# Tuning a helical minibinder against a DUF370 protein

The target, a DUF370 domain-containing protein: MFLHLGGDTSVLLRDVVGIFDLDSIKDSPATKEFLEIARDEGLISMVGTEDKIKSFIITKEKVYYSPISSITLQKRALNIMDLEDGLEEQ

The starting minibinder, 64 residues long: MSLLKEVLREAHEIFRKIAELRAEKNPGKLSPKEILALPFMVPKKEQKKYGEIILEALREKEKQ

Here is the predicted structure of the unmutated complex.
Amino acid sequence: MFLHLGGDTSVLLRDVVGIFDLDSIKDSPATKEFLEIARDEGLISMVGTEDKIKSFIITKEKVYYSPISSITLQKRALNIMDLEDGLEEQ
Amino acid sequence: MSLLKEVLREAHEIFRKIAELRAEKNPGKLSPKEILALPFMVPKKEQKKYGEIILEALREKEKQ
Repeated sequence: MFLHLGGDTSVLLRDVVGIFDLDSIKDSPATKEFLEIARDEGLISMVGTEDKIKSFIITKEKVYYSPISSITLQKRALNIMDLEDGLEEQ
Repeated sequence: MSLLKEVLREAHEIFRKIAELRAEKNPGKLSPKEILALPFMVPKKEQKKYGEIILEALREKEKQ
């Protein structure tokens, strides 16, 4: 199961730790520091251009910056799971 | 493997375990796959906790 993050980039859905709004960095010095460390270690993958980034996706291998909003990515992840399983949630 | 990558793998395992425990408390209401998807629906106030947990875990490993 792959979640599309933009361009030609997709990640395994089960590897995702979480999908975050990029603005959450402004309220969290810890998140900012962690992301700087990830960048220095070469663990950041940027999808698109820096001025267009809306979200970051933490996986068990690396962090992705994506131009697609966290809300949109979360909806996509839920739709992928619904289609694959054919779940009846009612 | 870098210390940060090790921490990311541990965070992934922890959040999967939290989802499994939540499924056990609510049997029959959500499938394991639905509960594992809940981390994708992180409330804004909890998003900052993920960064704090990851950084603290990294700092603890650096002391070792």

The binder begins with three helices on the site. Helix 1 lies across target V17, F34 and the loop around K60. Helix 2 meets a hydrophobic patch that includes target L13, L78 and M81, while helix 3 runs from target F20 to I37.

Every structure and every verdict on binding here comes from computation, with no experiment behind it. Each mutant is compared with the reference, the best design so far, and a mutation is kept only if it ranks higher.

## The aromatic contacts

Binder F40, in helix 2, nestles against target L13, V16, I19, A77 and M81, and its backbone hydrogen bonds to Q74. With F40→W, the predicted effect is neutral. Tryptophan keeps those packing partners and hydrogen bonds to the target backbone at L13 and I19, but the Q74 bond goes, and binder L4 and L8 lose target F34. The gains and losses may cancel.

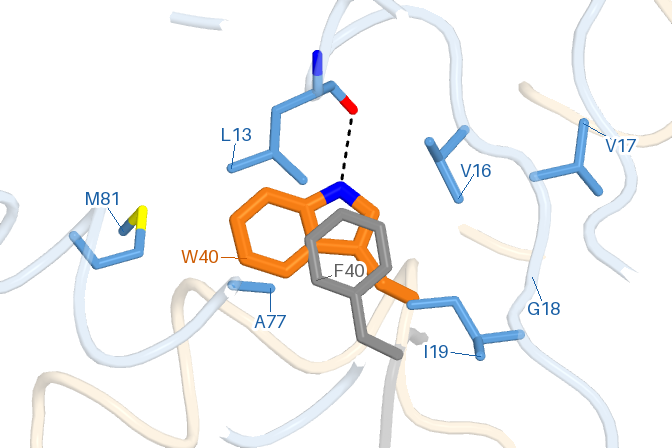
F40→W beside target L13, V16, I19, A77 and M81, with the old side chain gray, the new one orange and target residues blue. Here and below, any dashes link polar atoms that lie close in one sampled model; a bond that most other predictions lack is treated as absent in the text.

F15→V shrinks a helix 1 residue that rests on target V17. Computed binding holds about level. Valine only grazes V17, which suggests that this contact contributes little.

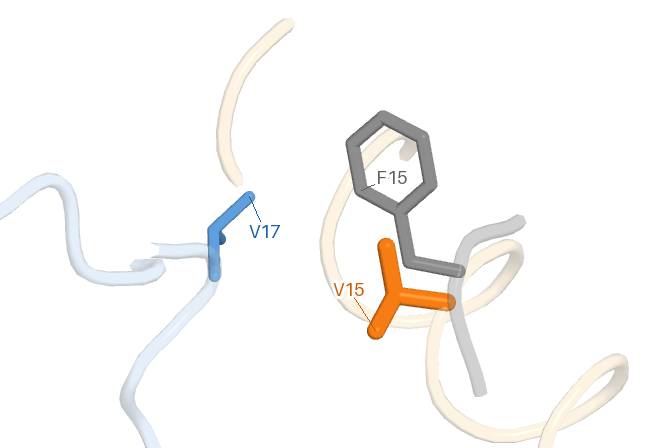
F15→V next to target V17.

## The binder's N-terminal end and first connecting loop

S2→K replaces a serine that hydrogen bonds to target E41. The mutant ranks lower. Its placement on the target is too uncertain to read contacts from, so losing that bond is only a possible cause.

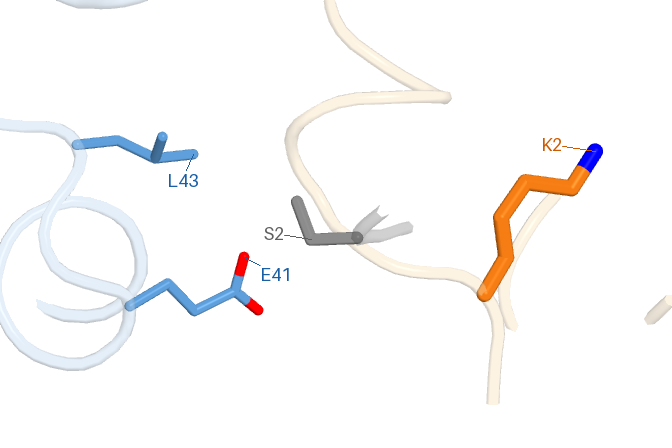
S2→K near target E41 and L43, with the mutant laid onto the reference pose.

P27→K changes a loop residue with no stable contact to the target. The predicted effect is positive, and this mutant becomes the reference. Lysine has no steady partner either, but binder R16 gains a hydrogen bond to the backbone of target V16. Removing proline's constraint may let helix 1 settle differently.

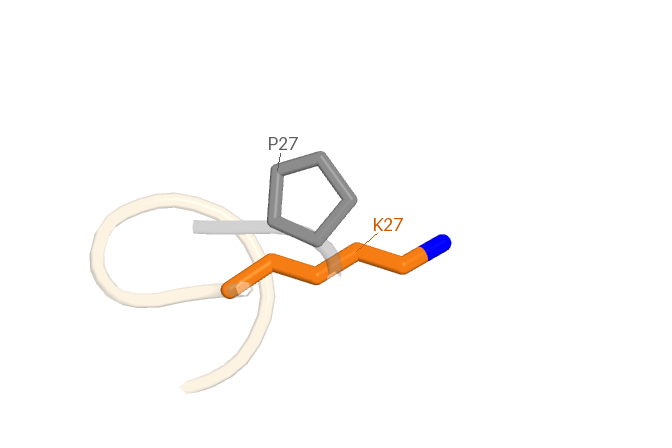
P27→K, with the old binder laid onto the new pose and no target residue close enough to draw.

Near the start of helix 1, K5→Q alters a lysine lying against target L43. The ranking stays about the same. Glutamine keeps that contact and hydrogen bonds to the backbone of target E61, so either long polar side chain seems acceptable.

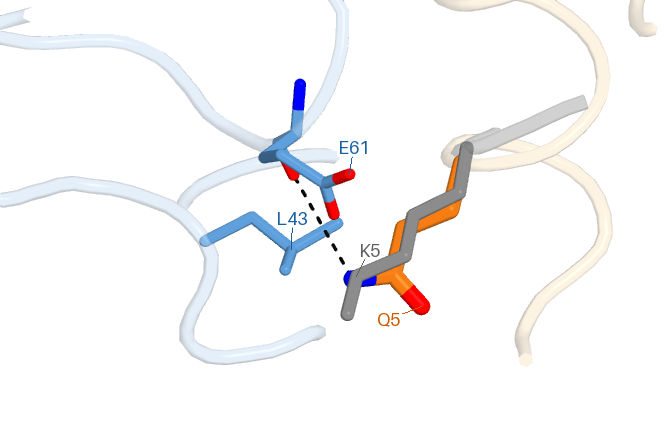
K5→Q with target L43 and E61.

## Along helix 3

Binder L55 touches target A30 and E33, and L55→W puts a much larger group there. This is expected to hurt. Tryptophan adds contact with target I37 and a hydrogen bond to E33, yet binder R16 loses its backbone bond. The ring may nudge the binder out of position, at a cost greater than the local gain.

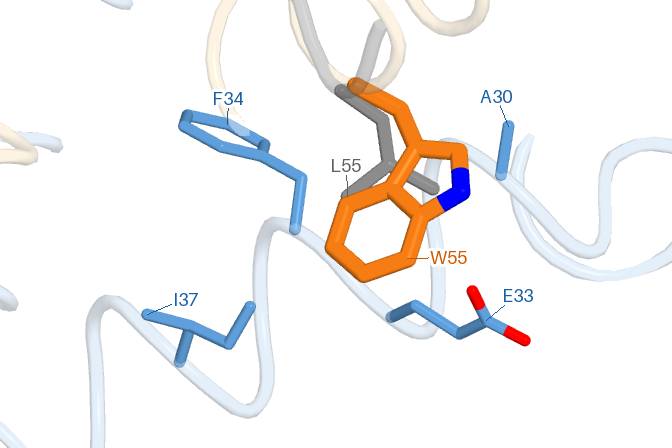
L55→W against target A30, E33, F34 and I37.

Q47→N takes one carbon out of a side chain that meets target F20 and S24 and hydrogen bonds to the backbone of D21. Computed binding goes down. Asparagine retains only F20, probably because its amide falls short. Although binder Y50 picks up target V17, binder K44 loses a salt bridge to D21, and helix 2 loses contacts with target L78.

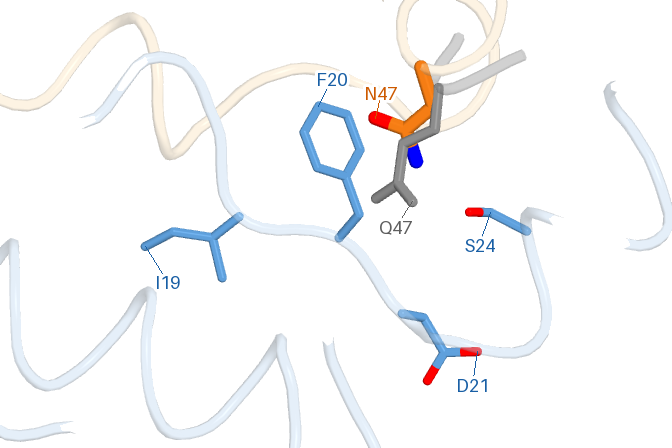
Q47→N among target I19, F20, D21 and S24.

## Helix 1 and the target's K60 loop

Binder H12 hydrogen bonds to the backbone of target R14 and sits against D15, V17 and K60. The H12→F mutant ranks lower. Phenylalanine keeps the packing and adds target V16, but the R14 bond disappears, as does the bond from binder R16. A ring without polar atoms appears unable to do histidine's whole job.

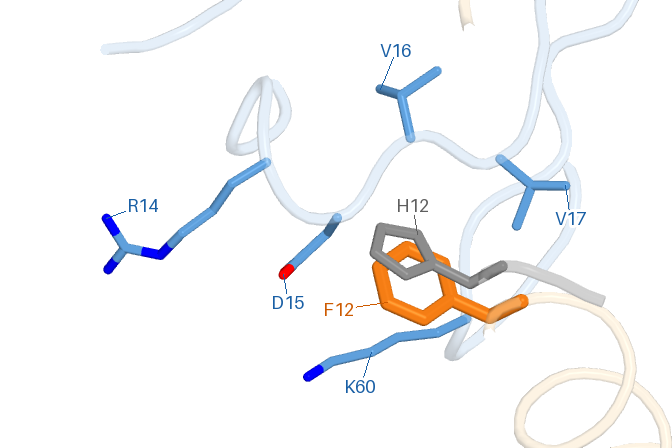
H12→F beside target R14, D15, V16, V17 and K60.

One turn away, L8→I reshapes a leucine that contacts target F34, K60 and K62. The predicted effect is strongly negative. Isoleucine touches target F34 and I58 but leaves both lysines. Binder L4 and K5 gain contacts, while binder R9 stops packing against K60 and H12 loses target R14 and D15. Branching next to the backbone may fit poorly here and unseat the neighboring residues.

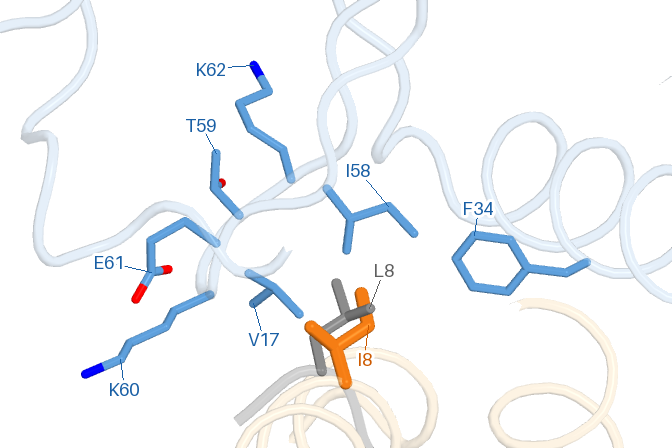
L8→I surrounded by target F34, I58, K60 and K62.

## Facing the target's helices

In the reference, binder K33 in helix 2 leans on target L78 and forms a salt bridge with D82. Reversing its charge with K33→E is expected to hurt. Glutamate lies against target M1 and M81 instead, and binder R16 loses its bond. Repulsion from the acidic D82 is a likely cause.

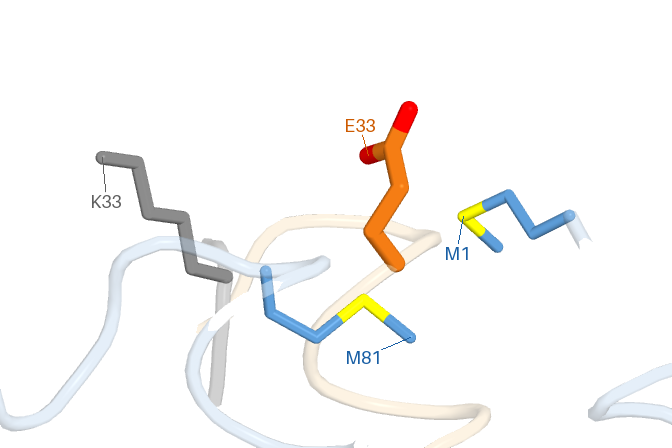
K33→E with target M1 and M81, the old binder laid onto the new pose.

I54→V trims a methyl group from a helix 3 residue in contact with target F34. Computed binding goes down sharply. Valine still reaches F34, though binder R16 again loses its bond. Looser hydrophobic packing is plausible, but the contacts do not explain so large a drop.

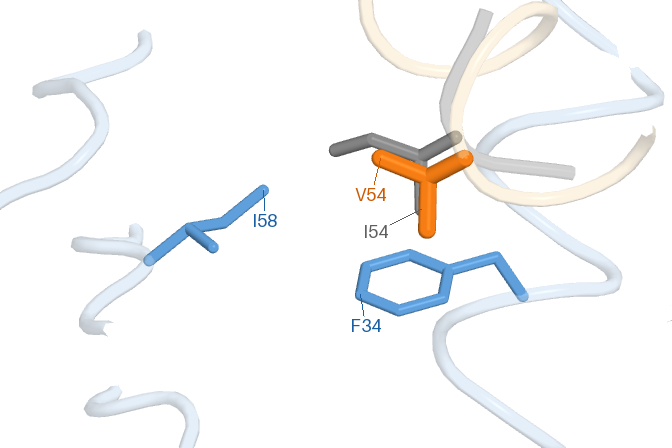
I54→V near target F34 and I58.

## Where the binder's helices end

V42→I enlarges a residue in the loop after helix 2 that only brushes target Q74. The mutant ranks higher and takes over as the reference, carrying P27→K with it. Isoleucine rests on target F20, suggesting that the extra carbon brings a useful nonpolar surface within reach.

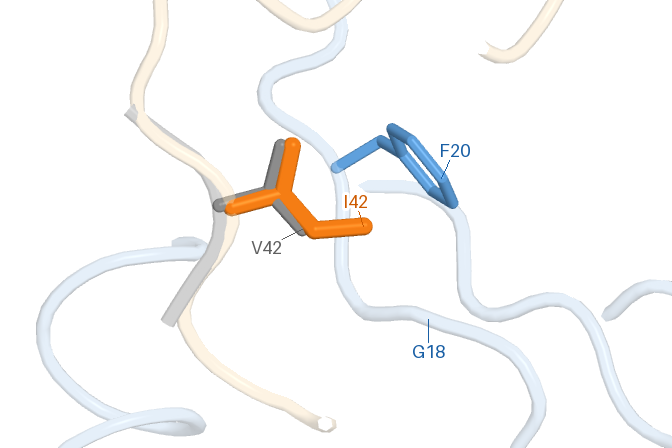
V42→I beside target G18 and F20.

At the end of helix 1, N26→E adds a charge where the binder makes no lasting target contact. Computed binding is essentially unchanged. Glutamate finds no steady partner either, as would be expected outside the interface.

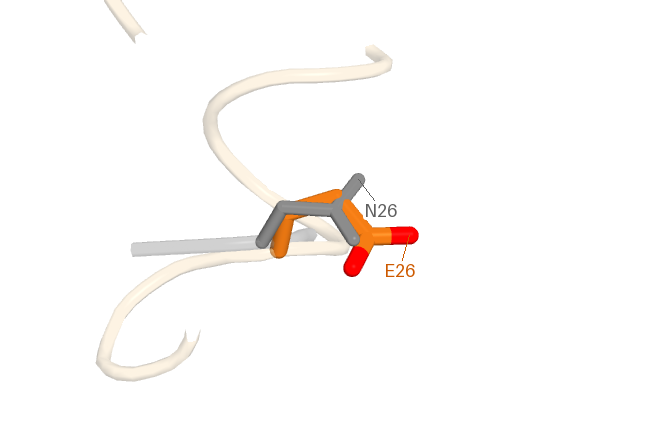
N26→E, with no target residue near enough to show.

I42→R puts a long, charged side chain in place of the isoleucine now touching target F20. This is expected to hurt a great deal. Arginine holds no stable target contact, and binder K33 loses target L78, although binder F40, K48 and Y50 gain contacts. Taken together, valine, isoleucine and arginine suggest that this position favors a nonpolar group long enough to meet F20.

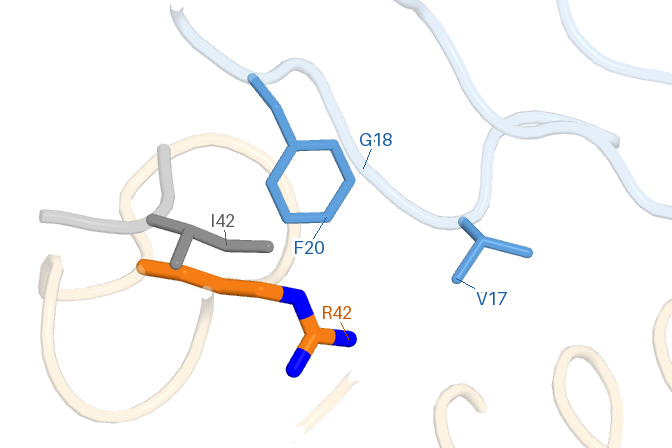
I42→R near target V17, G18 and F20.

## Over the target's strands

H12→A removes the ring that bonds to the backbone of target R14 and touches D15, V17 and K60. The mutant ranks far lower. Alanine keeps only K60, and a regained contact between binder F40 and target I19 does not compensate. Alongside the phenylalanine result, this implies that histidine's bulk and hydrogen bond both matter.

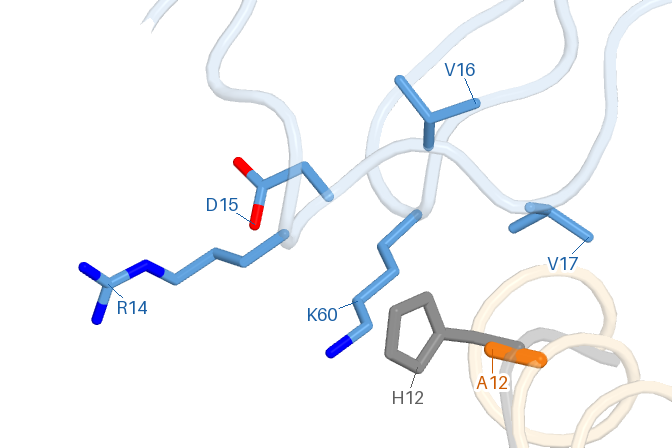
H12→A with target R14, D15, V17 and K60.

In the current reference, binder L8 contacts target K60 and K62. With L8→F, computed binding goes up, and the mutation joins the reference. Phenylalanine keeps both lysines and also reaches target F34, I58 and V63. Its flat ring seems to span the hydrophobic patch and the lysine stems at once, which isoleucine did not.

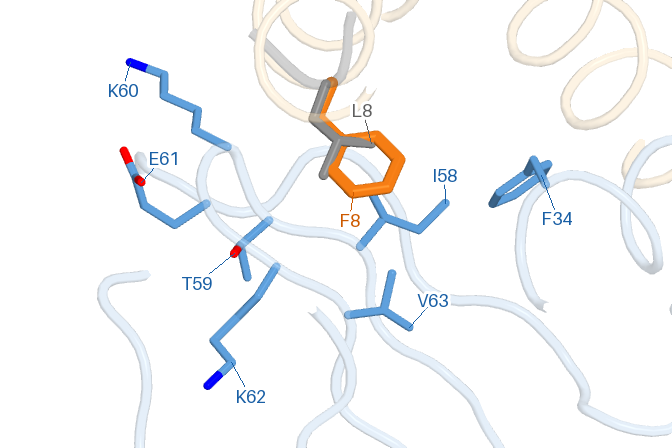
L8→F among target F34, I58, K60, K62 and V63.

G51→F adds a ring to helix 3 where glycine only skims target A30, T31 and F34. The predicted effect is large and negative. Phenylalanine contacts target F20, I25, T31, F34, F56 and I58, and other contacts appear elsewhere. However, binder H12, R16 and A37 lose their contacts with target D15, V16 and L78, respectively. The ring probably acts as a wedge where glycine allowed a close fit.

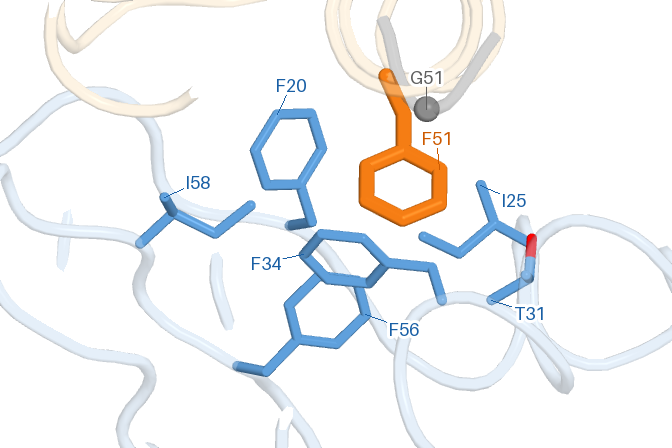
G51→F amid target F20, I25, T31, F34, F56 and I58.

## The interface as a whole

The best design is L8→F/P27→K/V42→I, which ranks far higher than the start and has a confidently predicted interface.

Its sequence: MSLLKEVFREAHEIFRKIAELRAEKNKGKLSPKEILALPFMIPKKEQKKYGEIILEALREKEKQ

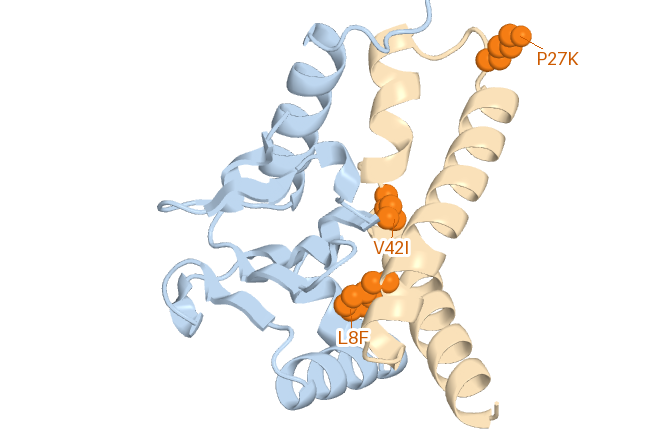
The final complex, with the target pale blue, the binder pale orange and the side chains of L8→F/P27→K/V42→I as orange spheres.

The predictions favor closely fitted hydrophobic side chains on the binder: phenylalanine at 8 for the patch around target F34 and I58, isoleucine at 54 against F34, and isoleucine at 42 against F20. Binder position 40 accepts phenylalanine or tryptophan near target L13 and M81.

Around these, they favor polar groups with suitable reach and charge: binder H12 and Q47 for the target backbone at R14 and D21, K33 near the target's acidic D82, and possibly S2 for target E41. Lysine is preferred to proline at binder position 27, perhaps because it helps R16 reach the target backbone. Binder positions 5, 15 and 26 tolerate the changes tried.

The predictions argue against shrinking binder residues 12, 47 or 54, and against phenylalanine at 12, isoleucine at 8, glutamate at 33 or arginine at 42. They also disfavor large rings at 51 and 55, where added local contacts come with losses elsewhere in the interface.